# Interface mutations in a minibinder designed against nucleoside 2-deoxyribosyltransferase

Target, nucleoside 2-deoxyribosyltransferase from Pseudomonadota: MTRIYVACGLTHVPTQDFDEYVKTIHEIAASASNSIPGADVKYALVNSDPQLAERAAEEKARLCYIWDRRMVEEADVVIAEASFPSTGLGIELQIAETSGTPVVLLYRDFGHNWAPRKSYVNPNDEGHHELQVGDGFITLMALGLPNVFKAAQYDSIEGAVSIVRENLSLLANRQAFDD

Starting binder, 72 residues: SLYEKEKRKIRKLARAAAFQLDYLKELGLLDPEEAKKFIEEALKELKELRSQMESEKAKKVADKVIEYFKKL

Predicted structure:
């Protein structure tokens, strides 16, 4: 296991949580690097396209997509921090699924990122329905992906570091189709 | 190296197919006819990738992967 992509959901991180979240992502990436000797760890905060800022907005979107898609497709493992909603993260998780790449999902209660329960009725259905979000943090569409090896809640940076280390060790010992 | 690149491709394709097969089987959503079709489609993709390989060592890895799926 030599290529690790750290995915995260930056788009809707509240201002009050942003610095702590960025620190958490860097510490997750450092844990991945320290857990597997010679691992190549990439993530968008550090490994984004270096010329993206110089491009027109329409070119930025296509270049961002292609650049990030390649990092996911080349990965042997994706570690995804999913505490905050992000359509970009959802796209990356699906790319990992079609690429045969296992995912370790991490999430934390930041105090403001719990999805409230909501109920609704449909015009053609007399029953009340409730939105289903796994433990209130992550959409069931992400949790239900076949390539999710582990989904784990953490409560501190140290906790995230430990979960990363443990699960990278487990994945390293489970390599199907090895020599 | 070319060997490592080709080996990586075949292993990832095989792993993606195995994830899906195990996932549907665990959920009870895979009857024998559907399983047969899924395995046949996976074998088709594995054989196509094998046919594009240049590394003889990678071809040997691909052959082992293909045999694994044939025995399912």
């Amino acid at each position: 296991m030599t290529r690790i992509y750290v995915a995260c959901g930056l788009t809707h991180v509240p201002t009050q949580d942003f610095d702590e979240y960025v620190k958490t992502i860097h510490e997750i990436a450092a844990s991945a690097s320290n857990s597997i000797p010679g691992a190549d760890v990439k993530y968008a905060l550090v490994n984004s396209d270096p010329q993206l800022a110089e491009r027109a907005a329409e070119e930025k979107a296509r270049l961002c997509y292609i650049w990030d898609r390649r990092m996911v497709e080349e990965a042997d493992v994706v570690i995804a921090e999913a505490s905050f909603p992000s359509t970009g993260l959802g796209i990356e998780l699906q790319i990992a699924e079609t690429s045969g790449t296992p995912v370790v999902l991490l999430y934390r209660d930041f105090g403001h990122n719990w999805a409230p329960r909501k109920s609704y009725v449909n015009p053609n259905d007399e029953g009340h329905h409730e939105l289903q979000v796994g433990d209130g943090f992550i959409t069931l569409m992400a949790l239900g992906l076949p390539n999710v090896f582990k989904a784990a809640q953490y409560d501190s940076i140290e906790g995230a570091v430990s979960i990363v280390r443990e699960n990278l060790s487990l994945l390293a010992n489970r390599q199907a189709f090895d020599d | 190296s070319l060997y490592e690149k080709e080996k990586r491709k075949i292993r990832k394709l095989a792993r993606a197919a195995a994830f899906q097969l195990d996932y549907l089987k665990e959920l009870g959503l895979l009857d024998p006819e559907e399983a047969k079709k899924f395995i046949e489609e996976a074998l088709k993709e594995l054989k196509e990738l094998r046919s594009q390989m240049e590394s003889e060592k990678a071809k040997k890895v691909a052959d082992k992967v293909i045999e694994y799926f044939k025995k399912l």

The site includes the target's acidic D76 and E97, a loop surface formed by G100, P102 and P146, and a tail carrying F177 and D178. Binder helix 1 runs across this surface, and helix 3 meets target F177. None of these binders has been made or assayed, so all structures and binding effects are predictions. Each variant is built on and compared with the working design, the best one up to that point.

## Helix 1 and the surface around target G100

When L27A is modeled, the complex is destabilized. Binder L27 has no steady contact with the target, yet the alanine variant cannot be placed with confidence. The contacts do not explain this, although leucine may support the binder's own fold. L27 is retained.

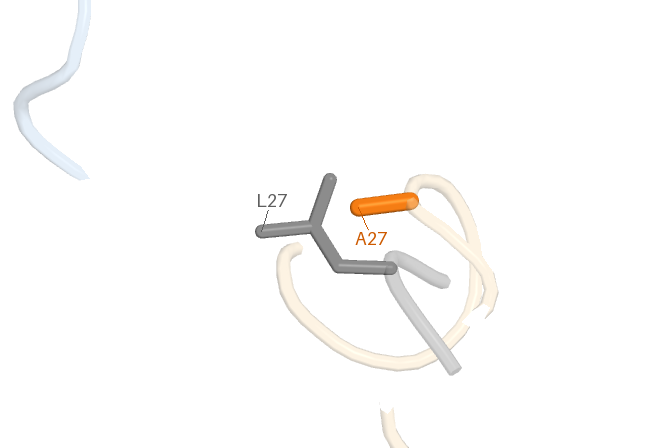
L27A, with no target residue near enough to draw; close-ups show old side chains in gray, new ones in orange and target residues in blue. These views use one predicted model apiece and draw its polar contacts as dashes; the text follows the consensus of the predictions, so the two can differ.

Under A16R, predicted binding is better. Binder A16 only grazes target E97, T98 and G100. Arginine forms a salt bridge with E97, hydrogen-bonds to its backbone and rests against T98 and G100. Its reach and positive charge appear to outweigh the loss of a hydrogen bond from binder K12 to the target S99 backbone. A16R enters the working design.

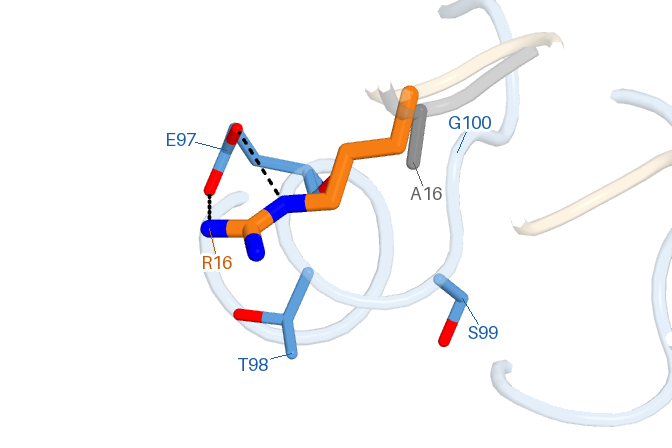
A16R beside target E97, T98, S99 and G100.

For predicted binding, R15L is strongly detrimental. Binder R15 makes only glancing contact with target D76, G100, P102 and Q175 through F177, but with leucine no reliable pose emerges. A nonpolar side chain may be poorly suited to the acid and backbone groups nearby. The mutation is discarded.

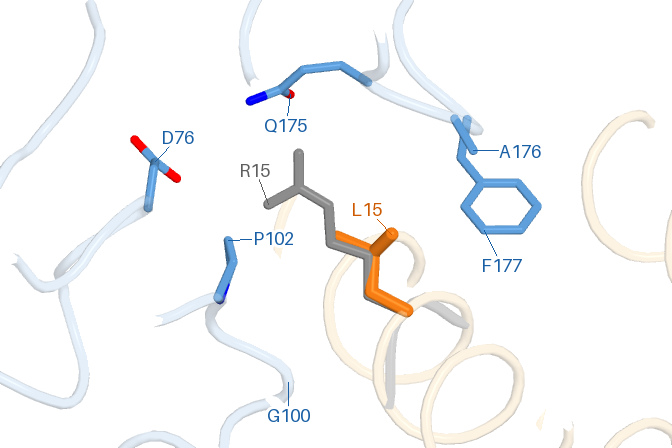
R15L overlaid on the earlier pose, near target D76, G100, P102 and F177.

Together, R15F and R16A are expected to make the binder hold the target much less tightly. The pair puts a nonpolar ring at binder position 15 and removes the arginine that bridges to target E97, and the binding mode becomes uncertain. Alanine has already fared worse at position 16, but the share due to phenylalanine is unknown. Both arginines stay.

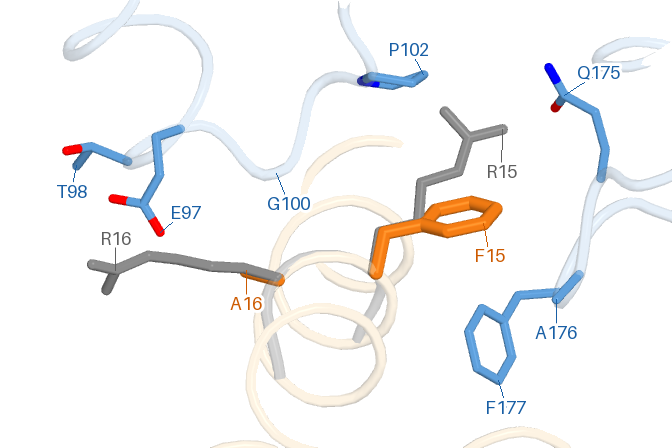
R15F and R16A overlaid on the earlier pose, near target E97, T98, G100, P102 and F177.

With F19E and F69Y, predicted affinity sinks far below that of the working design. Binder F19 lies against target G100, P102 and N147, whereas glutamate pairs with target R174 instead. In helix 3, Y69 loses the contact F69 makes with target F177, and binder R11 and V65 also leave that ring. The new salt bridge seems a poor exchange for this packing, though the mutations cannot be judged separately. Neither is kept.

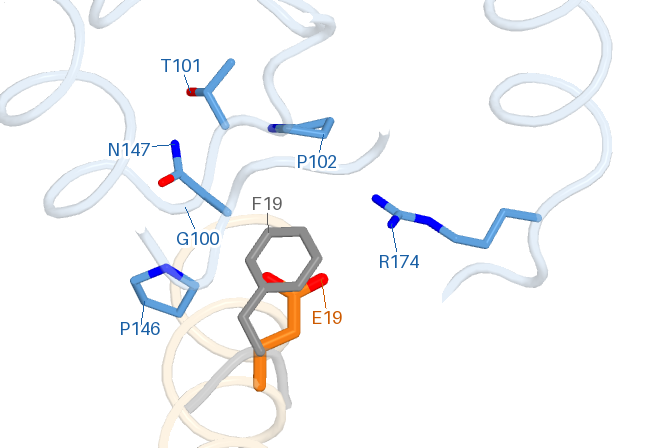
F19E among target G100, P102, P146, N147 and R174.

## The acidic patches at target D76 and E97

When R8Y is modeled, the complex is greatly destabilized. Binder R8, early in helix 1, forms a salt bridge with target D76 and hydrogen-bonds to the E74 backbone, while lying against the like-charged target R3. Tyrosine contacts E74 and bonds to the E73 and E74 backbones, and binder R11 takes up a bridge to D76. These substitutes apparently do not replace a positive charge at position 8, so R8 remains.

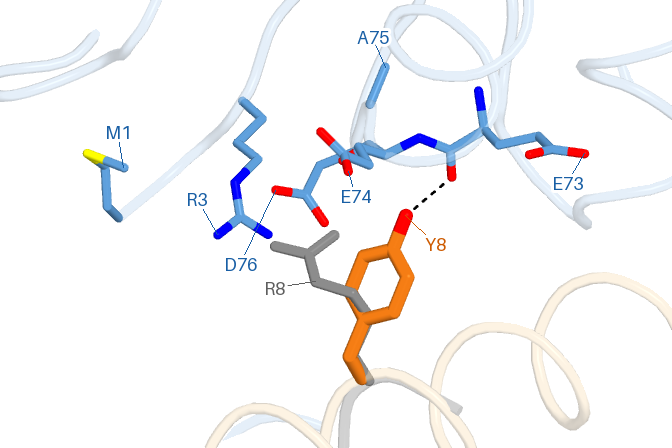
R8Y beside target R3, E73, E74 and D76.

Under R15I, computed binding is far worse. Arginine's light contacts around target G100 and P102 give way to a complex with no dependable arrangement. Isoleucine behaves like leucine despite its different branching, which suggests that nonpolar character matters more here than exact shape. The working design is unchanged.

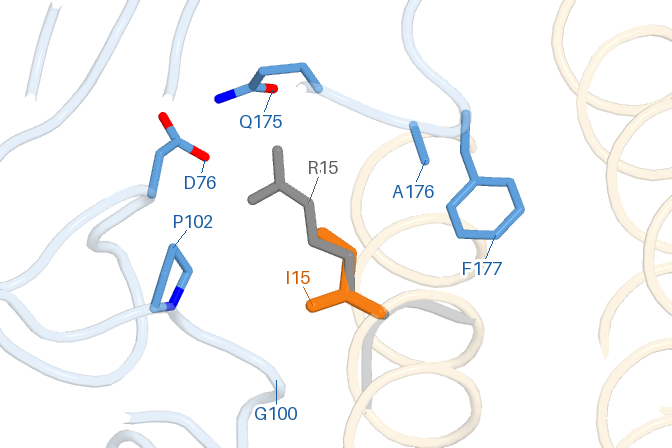
R15I overlaid on the earlier pose, near target D76, G100, P102 and Q175.

R16N is predicted to be highly detrimental to binding. It removes the arginine that engages target E97, T98 and G100, and the resulting pose is uncertain. Asparagine is short and neutral, so it cannot supply the salt bridge. That is at most a partial explanation, since the starting alanine also lacks the bridge yet permits a defined pose. R16 is retained.

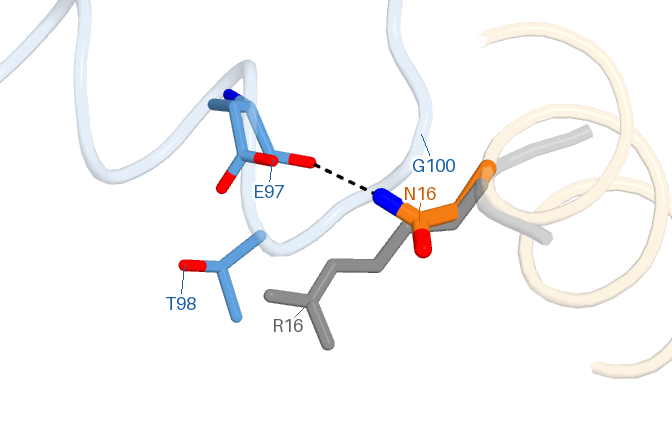
R16N beside target E97, T98 and G100.

Put simply, K5E with Q20R is predicted to make the binder grip more tightly. At position 20 in helix 1, a hydrogen bond to target E97 becomes a salt bridge, while binder R16 gives up its bonds to E97. Binder K7 gains a bridge to target D178, and binder F19 reaches target P146. Position 5 has no steady contact before or after, so the contacts point toward Q20R without isolating it. Both mutations are carried forward.

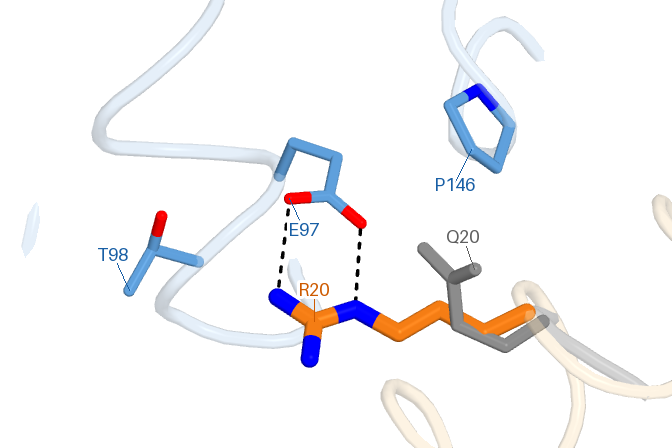
Q20R beside target E97, T98 and P146.

## Helix 3, the target tail and the adjoining loop

With R15L and Y68F, expected affinity falls far below that of the working design. Beforehand, binder R15 brushes target D76, G100 and P102, and binder Y68 in helix 3 leans on target F177. Afterward, the binder has no trustworthy placement. R15L alone has a similar effect in the earlier background, so little can be learned about removing the tyrosine hydroxyl. Both mutations are dropped.

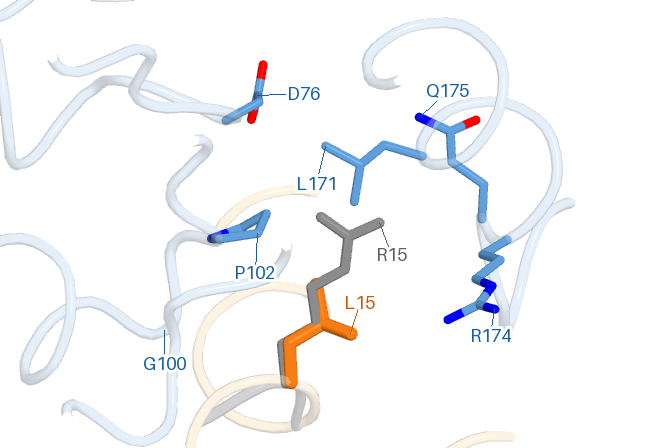
R15L overlaid on the earlier pose, near target D76, G100, P102 and R174.

When K57I is modeled, the stability of the complex is about the same. Neither side chain at this helix 3 position engages the target steadily, which probably explains the tolerance. The bridge from binder K7 to target D178 disappears at no evident cost. The working design keeps K57.

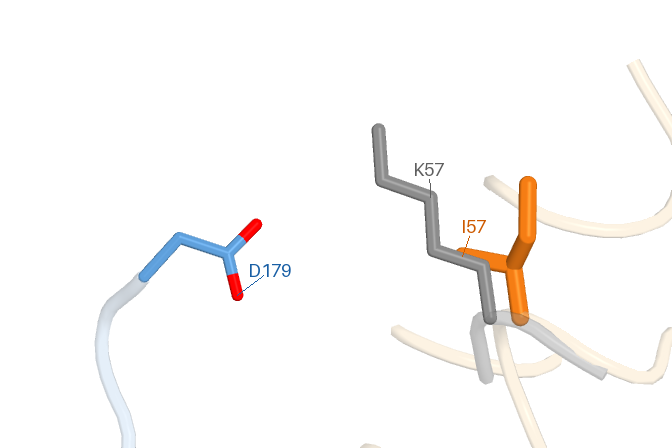
K57I with target D179.

Under R16H and Y68H, modeled binding is worse. Binder H16 sits against target E97, T98 and G100 but lacks arginine's hydrogen bond to the T98 backbone. Binder H68, smaller and more polar than tyrosine, no longer holds against target F177. Either loss could account for the decline, and neither mutation is adopted.

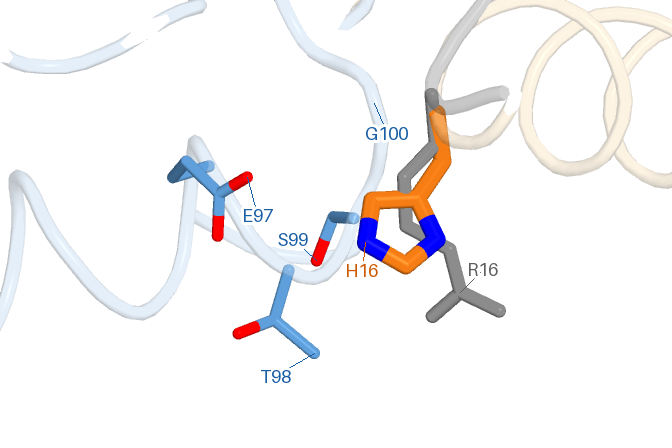
R16H beside target E97, T98, S99 and G100.

## Helix 1 along target G100, E97 and P146

For predicted binding, R15N with Y23S is beneficial. Where binder R15 only skims the surface, asparagine settles against target G100 and hydrogen-bonds to its backbone. Binder S23 keeps contact with target P146 but loses tyrosine's contact and backbone hydrogen bond with target G144, and binder R16 moves off G100. An amide can satisfy backbone groups as leucine, isoleucine and phenylalanine cannot, which may explain the pattern at position 15. The gain nevertheless belongs to the pair, and both enter the working design.

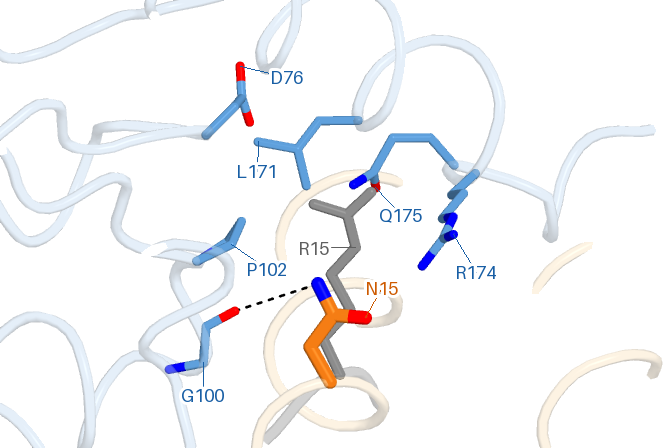
R15N among target D76, G100, P102 and R174.

R16A with R20Q is expected to loosen the binder's hold greatly. Both positions return to their starting residues. Alanine loses the hydrogen bond to the target T98 backbone and scarcely reaches the surface, while glutamine reduces the salt bridge with target E97 to a hydrogen bond. Binder S23 also leaves target P146. A likely cause is that neither position now offers E97 a positive charge. Both arginines are kept.

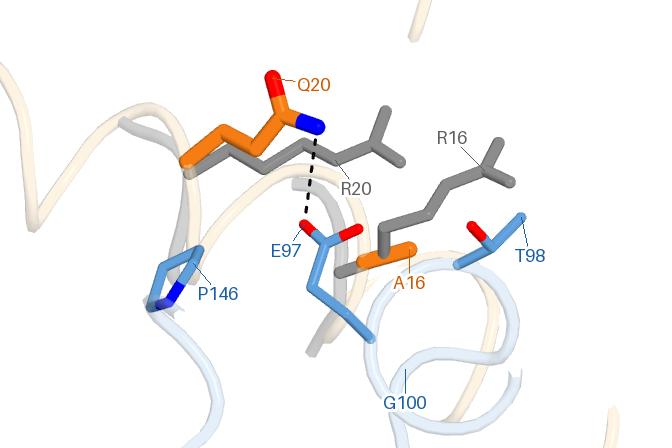
R16A and R20Q beside target E97, T98, G100 and P146.

With E5K and R20E, computed affinity drops below that of the working design. Binder E5 by now forms a salt bridge with target R3, which lysine loses, and binder E20 places a negative charge beside target E97. Binder R16 switches from the T98 backbone to E97, perhaps compensating in part, while binder S23 loses target P146. Both reversals replace attraction with like charge, so either may contribute. Neither is kept.

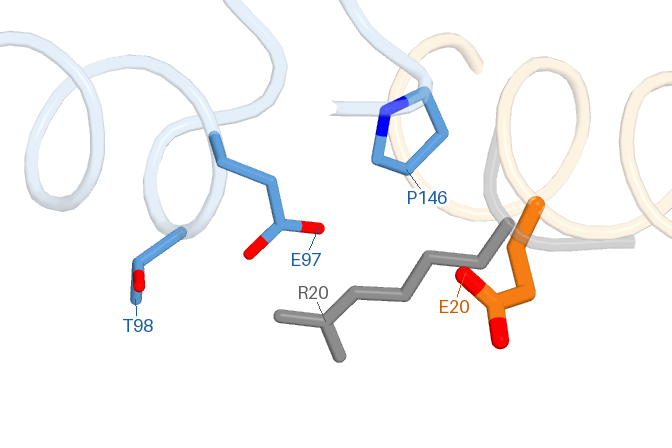
R20E beside target E97, T98 and P146.

## The whole interface

The best design carries K5E, R15N, A16R, Q20R and Y23S. It is predicted to bind far better than the starting binder, and its interface is modeled with confidence.

Final binder: SLYEEEKRKIRKLANRAAFRLDSLKELGLLDPEEAKKFIEEALKELKELRSQMESEKAKKVADKVIEYFKKL

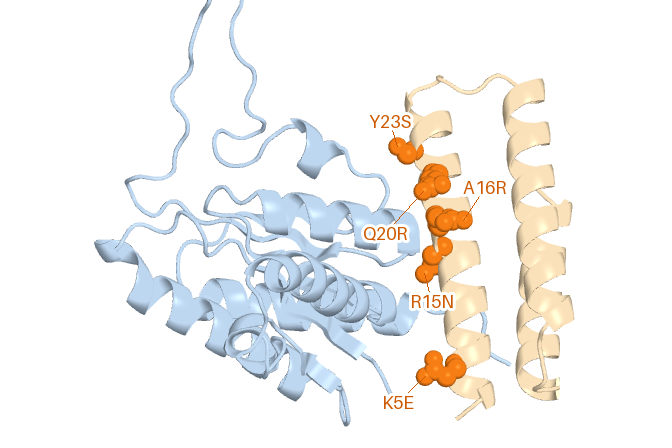
The final complex, with the target in pale blue, the binder in pale orange and side chains that differ from the start as orange spheres.

The predictions favor a helix 1 that presents positive charge to the target's acids and hydrogen-bonding groups to its backbone. Binder R8 pairs with target D76 and binder R20 with target E97, while binder R16 bonds to the T98 backbone. Binder K7 and R11 meet target D178, binder K12 bonds to target E73, A75 and T101, and binder E5 pairs with target R3, although none of these is varied alone. Position 15 appears to need a polar side chain, with asparagine fitting target G100. Packing comes from binder F19 on the loops around target P102 and P146, and from binder V61, V65 and Y68 around target F177. Serine is accommodated at binder position 23.

The predictions disfavor nonpolar residues at binder position 15, tyrosine at 8, short neutral residues at 16 and alanine at 27. On the weaker evidence of paired mutations, they also argue against acids at 19 or 20 and against changes that pull helix 3 side chains away from target F177.